# Edits to a minibinder against trafficking protein particle complex subunit 6B

The target was trafficking protein particle complex subunit 6B.

Target sequence: MAESLESLFDFVHMEIVSYFLNKPGKNIDNDVIQNLERLGFSVGQRLVERFTKDSPRFKDELEIMKYICKDFWTAVYKKQIDNLRTNHQGIYVLQDNNFQLLTQMSDGKQYTEDAPKFLAFPSGLIRGALFNLGLTCSVSADVLSMPNCKFQIVIPQS

Starting binder sequence: GEEERRRLRERLRINLIILKELRDKAREMHEEDLRAVEAAGDADAEEDLATYRRWAARVFRIFAVVDRILRRELARASA

This is the structural model for those sequences.
Amino acid sequence: MAESLESLFDFVHMEIVSYFLNKPGKNIDNDVIQNLERLGFSVGQRLVERFTKDSPRFKDELEIMKYICKDFWTAVYKKQIDNLRTNHQGIYVLQDNNFQLLTQMSDGKQYTEDAPKFLAFPSGLIRGALFNLGLTCSVSADVLSMPNCKFQIVIPQS
Amino acid sequence: GEEERRRLRERLRINLIILKELRDKAREMHEEDLRAVEAAGDADAEEDLATYRRWAARVFRIFAVVDRILRRELARASA
């Protein structure tokens, strides 16, 4: 019963992807990714606002990234990011070795080509969360090998 | 035990928050898209609107079903 409740979010996410795939439009694949990222941005911004409302301010950029990797990812995906890397100059790489939505597609060939579309929403979540915490960034995502993925965060240096 | 039930209630509340934020933003985006399609006024606008509304209705029905399930489970975990 508790396991089926966790599947509900995955089901909703897959239905939202299907919704954007079936929108009328000219540039469907690009529009799907942009819309999912935009949806994720709004949700991530709102979630962090709620989760950190009464929390102390984070000390620095790295502490914010650790929060994303640990508490935020656990709240949404029920696991932590497996590896956090940084060049200490505004680039961070977050790696999830077993991303739940990609795991559900591991043997399904019809979803292998669509895997980047399933990374758009979590990319938006990260960007929106970081924006709420005061960091303007860009986020890009890659499938390394199913279900292993990474999210690269670039914070512009001024 | 009681600790497990408390953790379950917290997970359900977080999921309801996630679902609410998803639904609210998705509705906003759908309404923006409807206005854009209507403003374009193409030869295919009528069929596009019908297709678009049908898929949106499906997604929002799914939101409502999932919301009801989560609220029911939260009530059970709170009893």

All structures and changes in binding were predicted by computation, and none was checked by experiment.

1. The first candidate was N15Q/M29V. Binder N15 had grazed target L5 and K78, while M29 lay against target F20, N35, R38 and L39. Predicted binding was sharply down, so the starting design remained the baseline. Q15 made only glancing contact, and V29 reached only target N35. Valine was probably too short for this patch, though Q15 may have shared the blame.

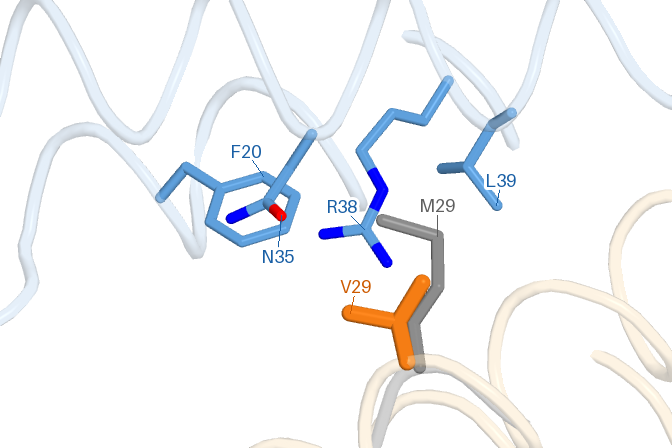
M29V beside target F20, N35, R38 and L39, with the old side chain gray, the new one orange and target residues blue. Dashes in these pictures mark polar contacts in a single prediction; a bond that most other predictions lack is treated as absent in the text.

2. K25A replaced a lysine that rested on target L39 and S42, close to the like charge of R38. The edit made the modelled binder stickier and entered the baseline. A25 sat against target R46, which gained a salt bridge to binder E28. Removing bulk and positive charge from this arginine-rich surface likely helped.

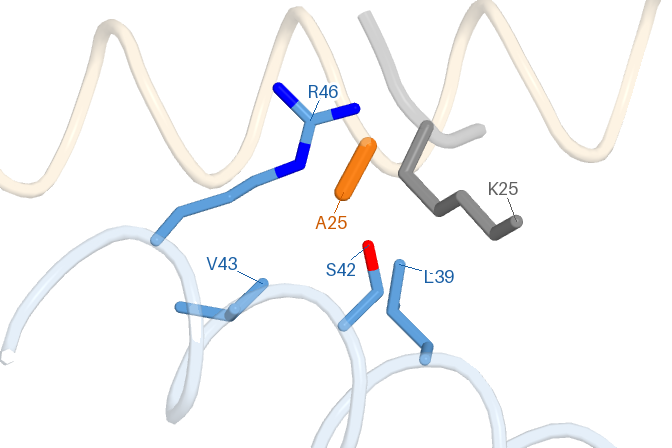
K25A with target L39, S42, V43 and R46.

3. A26K/W55Y changed an alanine that brushed target L39 and a tryptophan lying on target Y19 and N22. Predicted affinity stayed about level, and the baseline was kept. K26 reached target Y19 and L39, while Y55 retained the tryptophan's partners, suggesting that either aromatic ring could serve.

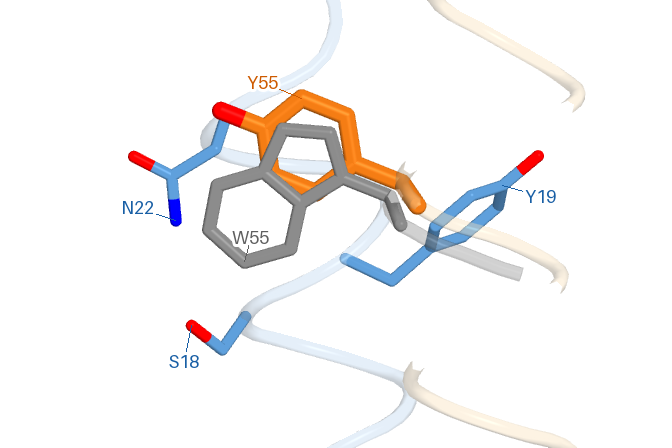
W55Y with target S18, Y19 and N22.

4. A25L/E28D altered the alanine touching target R46 and the glutamate paired with it. This candidate was expected to bind less avidly than the baseline and was dropped. The binder shifted, with L25 against target F20, R38 and L39 and D28 scarcely reaching R38. Either leucine's bulk or the shorter acid's lost salt bridge could have been responsible.

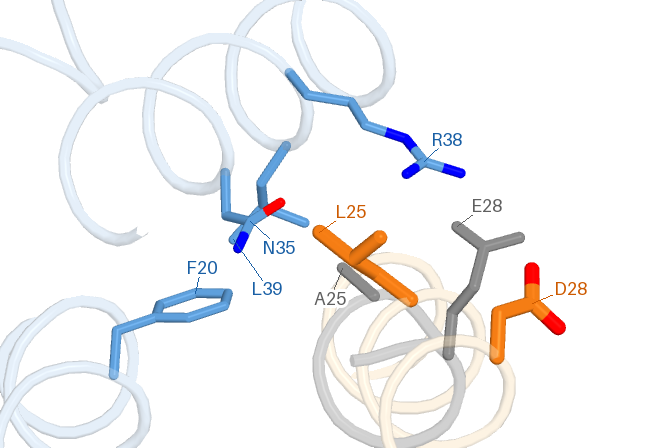
A25L/E28D with target F20, N35, R38 and L39, the old binder overlaid on the new pose.

5. I14V/A25S edited residues that touched target A75 and R46, respectively. The prediction had it matching the baseline, which stayed in place. V14 still met target A75, and S25 hydrogen-bonded to target S42 and R46. Serine was apparently small enough to fit, though its new bonds may only have repaid the cost of shedding water.

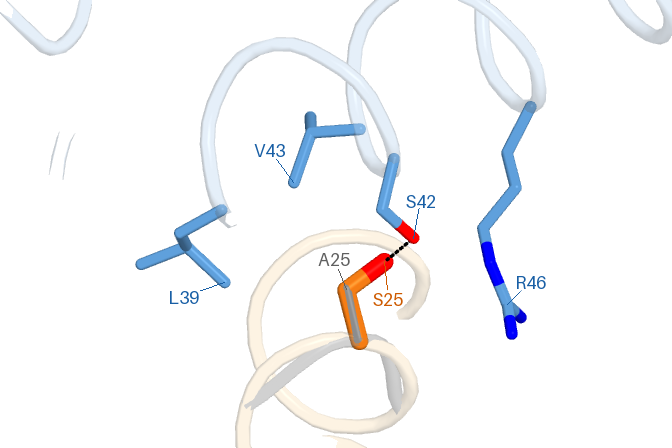
A25S with target L39, S42, V43 and R46.

6. Next came E21W/W55H. Binder E21 had touched target L47 and formed salt bridges with R46 and R50, while W55 covered target Y19 and N22. Computed binding was far down, and neither edit was kept. W21 still lay against target R46 and L47, and H55 kept its neighbours and added a hydrogen bond to the target Y19 backbone. The missing salt bridges were the likelier cause, although the edits were not separated.

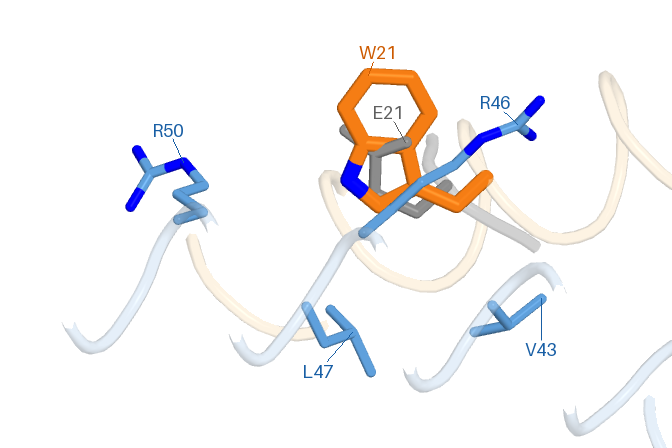
E21W with target V43, R46, L47 and R50.

7. L12V/M29Q replaced a leucine on target L5 and the methionine spanning target F20, N35, R38 and L39. The modelled binder was about as sticky as before, so the baseline stood. V12 only skimmed target L5. Q29 kept contact with target R38 and L39 and hydrogen-bonded to the backbone of N35 and L39. Set beside M29V, this suggested that reach mattered more here than hydrophobicity.

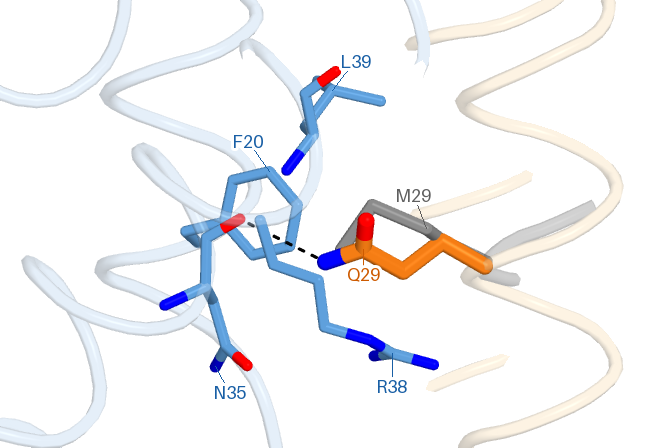
M29Q with target F20, N35, R38 and L39.

8. A25R put arginine in place of the alanine against target R46. Predicted affinity fell steeply, and the edit was discarded. R25 lay along target S42 and V43 with its charge near R46, which lost its salt bridge to binder E28. As with the original lysine, repulsion and crowding were plausible explanations.

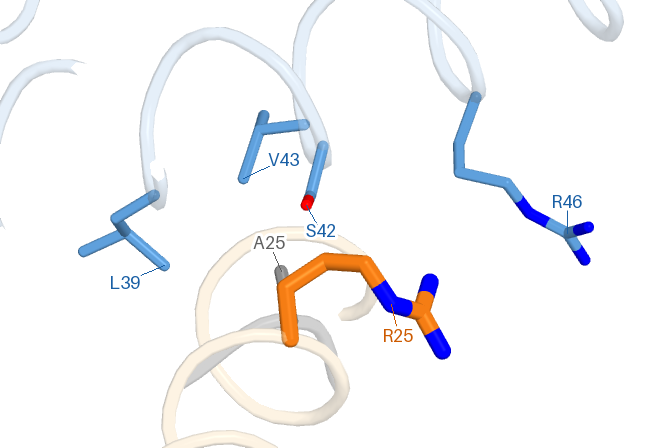
A25R with target L39, S42, V43 and R46.

9. I62Y enlarged a side chain resting on target F11 and E15. The candidate was expected to bind about as avidly as the baseline and was not adopted. Y62 kept both partners and added target V12, while binder D48 lost touch with target P24. Extra bulk here seemed to buy little.

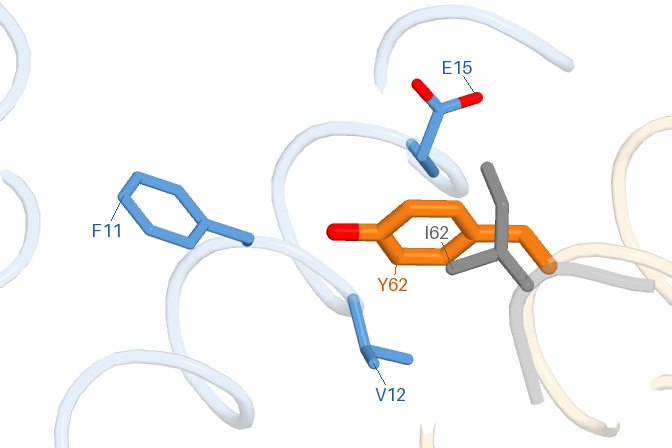
I62Y with target F11, V12 and E15.

10. H30W replaced a histidine hydrogen-bonded to target Y19. In the prediction it roughly equalled the baseline, which was retained. W30 made only faint contact with that tyrosine, so the hydrogen bond was probably dispensable.

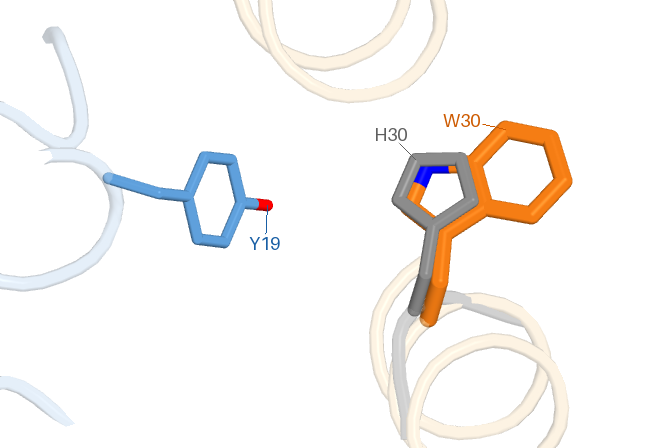
H30W with target Y19.

11. L22E substituted an acid for the leucine nestled among target I16, L39, V43 and F121. Predicted binding was essentially flat, and leucine stayed. E22 touched target V43 and hydrogen-bonded to H13, while binder R11 gained hydrogen bonds to the target backbone at T74 and A75. These may have offset the lost packing, but the contacts did not fully explain how a charge was tolerated here.

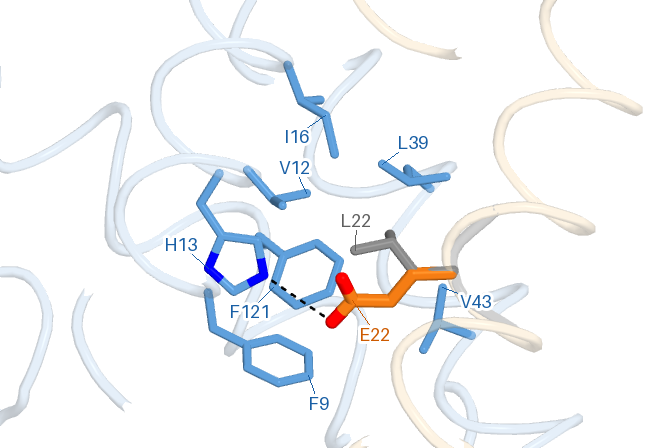
L22E with target F9, V12, H13, I16, L39, V43 and F121.

12. N15L/I62A changed an asparagine that, in the baseline, hydrogen-bonded to target K78, and the isoleucine on target F11 and E15. The pair rendered the modelled binder stickier, and both edits joined K25A in the baseline. L15 settled against target L5 and F9, A62 kept the isoleucine's partners, and binder D33 gained a hydrogen bond to target Y19. Leucine covering a hydrophobic patch was an attractive explanation, but neither edit was tried alone.

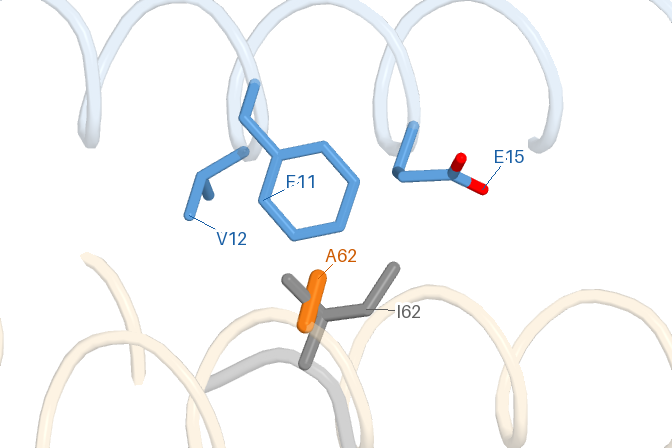
I62A with target F11, V12 and E15.

13. E21D/R58H altered the glutamate bridging target R46 and R50 and the arginine paired with target E15. Computed affinity fell, leaving the baseline unchanged. D21 kept the salt bridge to target R50 but not to R46, and H58 found no lasting partner. Lost charge pairing on either binder helix could have accounted for the drop.

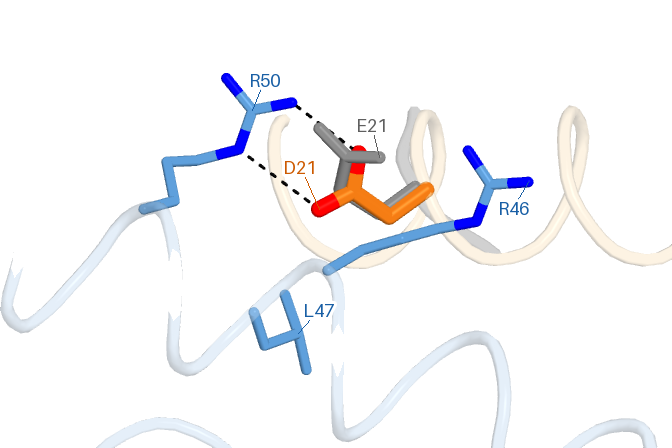
E21D with target R46, L47 and R50.

14. A25D/A62V replaced one alanine against target R46 and another against target F11 and E15. This candidate was expected to bind far less avidly than the baseline and was set aside. V62 kept the same neighbours, but D25 now lay on target L39. Since position 62 had accepted larger residues, suspicion fell on the aspartate, perhaps costly to bury even near arginines.

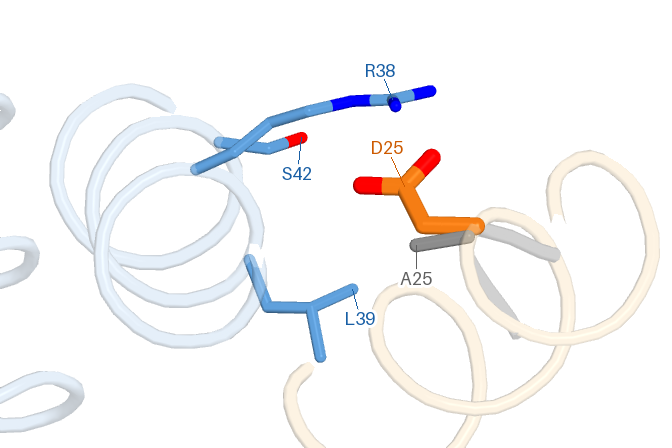
A25D with target R38, L39 and S42, the old binder overlaid on the new pose.

15. K20D/L22W changed a lysine near the like charge of target R50 and the leucine among target I16, L39, V43 and F121. It was predicted to match the baseline, and neither edit was carried forward. D20 had no stable contact, while W22 kept the leucine's partners and added target F9, V12 and H13. The site seemed accommodating, but the contacts left the lack of gain unexplained.

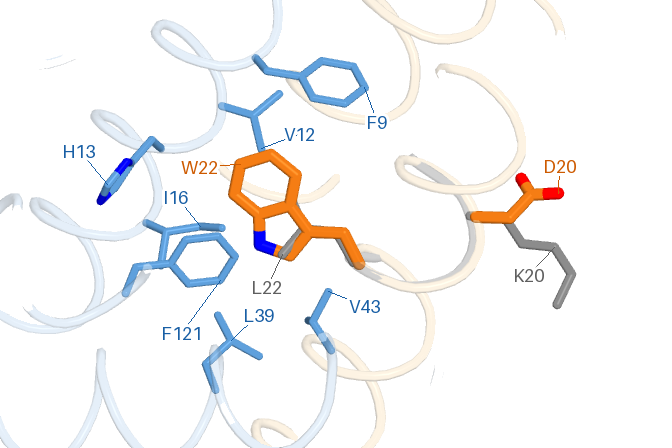
K20D/L22W with target F9, V12, H13, I16, L39, V43 and F121.

16. I69Q/A77V edited an isoleucine on target L8 and an alanine with no persistent target contact. Computed binding was about flat, and the baseline held. Q69 still touched target L8, although binder L70 no longer did, and V77 remained unengaged. These peripheral positions probably contributed little.

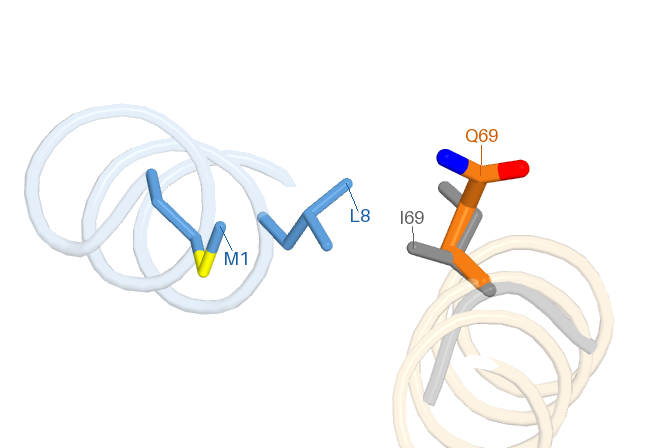
I69Q with target M1 and L8.

17. I18V/Y52R replaced an isoleucine against target F9, L47 and V76 and a tyrosine against target Y19, K23 and P24. The modelled binder was neither clearly more nor less sticky, so the baseline remained. V18 lost target V76, and R52 gave up the tyrosine's packing and sat near the like charge of target K23. New contacts elsewhere, including binder I17 with target F51, may have compensated.

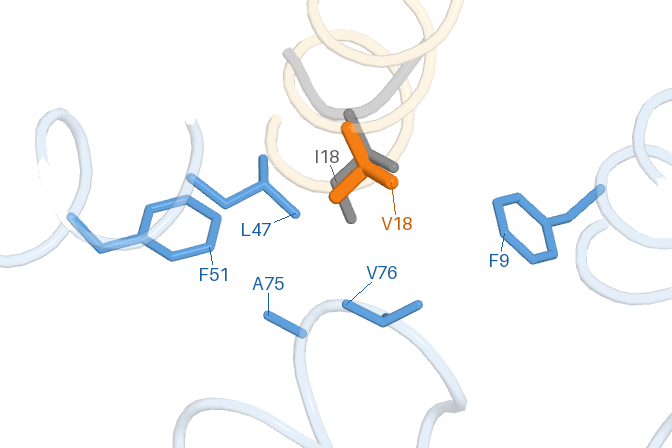
I18V with target F9, L47, F51, A75 and V76.

The best design overall was N15L/K25A/I62A, which had a confidently modelled interface and was predicted to bind far better than the start.

Final binder sequence: GEEERRRLRERLRILLIILKELRDAAREMHEEDLRAVEAAGDADAEEDLATYRRWAARVFRAFAVVDRILRRELARASA

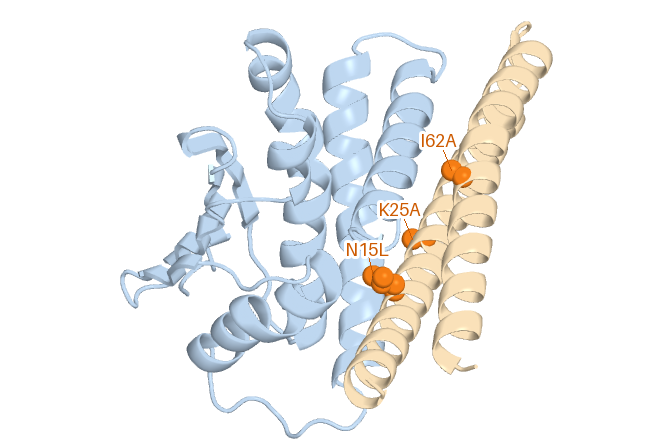
The final complex, with the target pale blue, the binder pale orange and the side chains changed by N15L/K25A/I62A as orange spheres.

The predictions most clearly favored a small, uncharged residue at binder position 25: alanine, with serine tolerated. Designs with lysine or arginine there fared worse, as did paired edits that introduced leucine or aspartate. Around it, binder E21, E28 and E32 met target R50, R46 and R38, and on the second helix binder R58 met target E15. Paired edits suggested keeping full-length glutamates at 21 and 28 and arginine at 58.

The favored packing placed binder L15 on target L5 and F9, together with alanine at 62, and a long side chain such as methionine or glutamine, rather than valine, at 29. Binder I18, L22, Y52, W55, F63 and V66 supplied much of the remaining contact, though the first four each tolerated a substitution and the last two were never varied. Added bulk at 22, 30 or 62 brought no predicted gain. The main things to avoid were crowding or charging position 25, shortening 29 and breaking the salt bridges to target R46 and R50.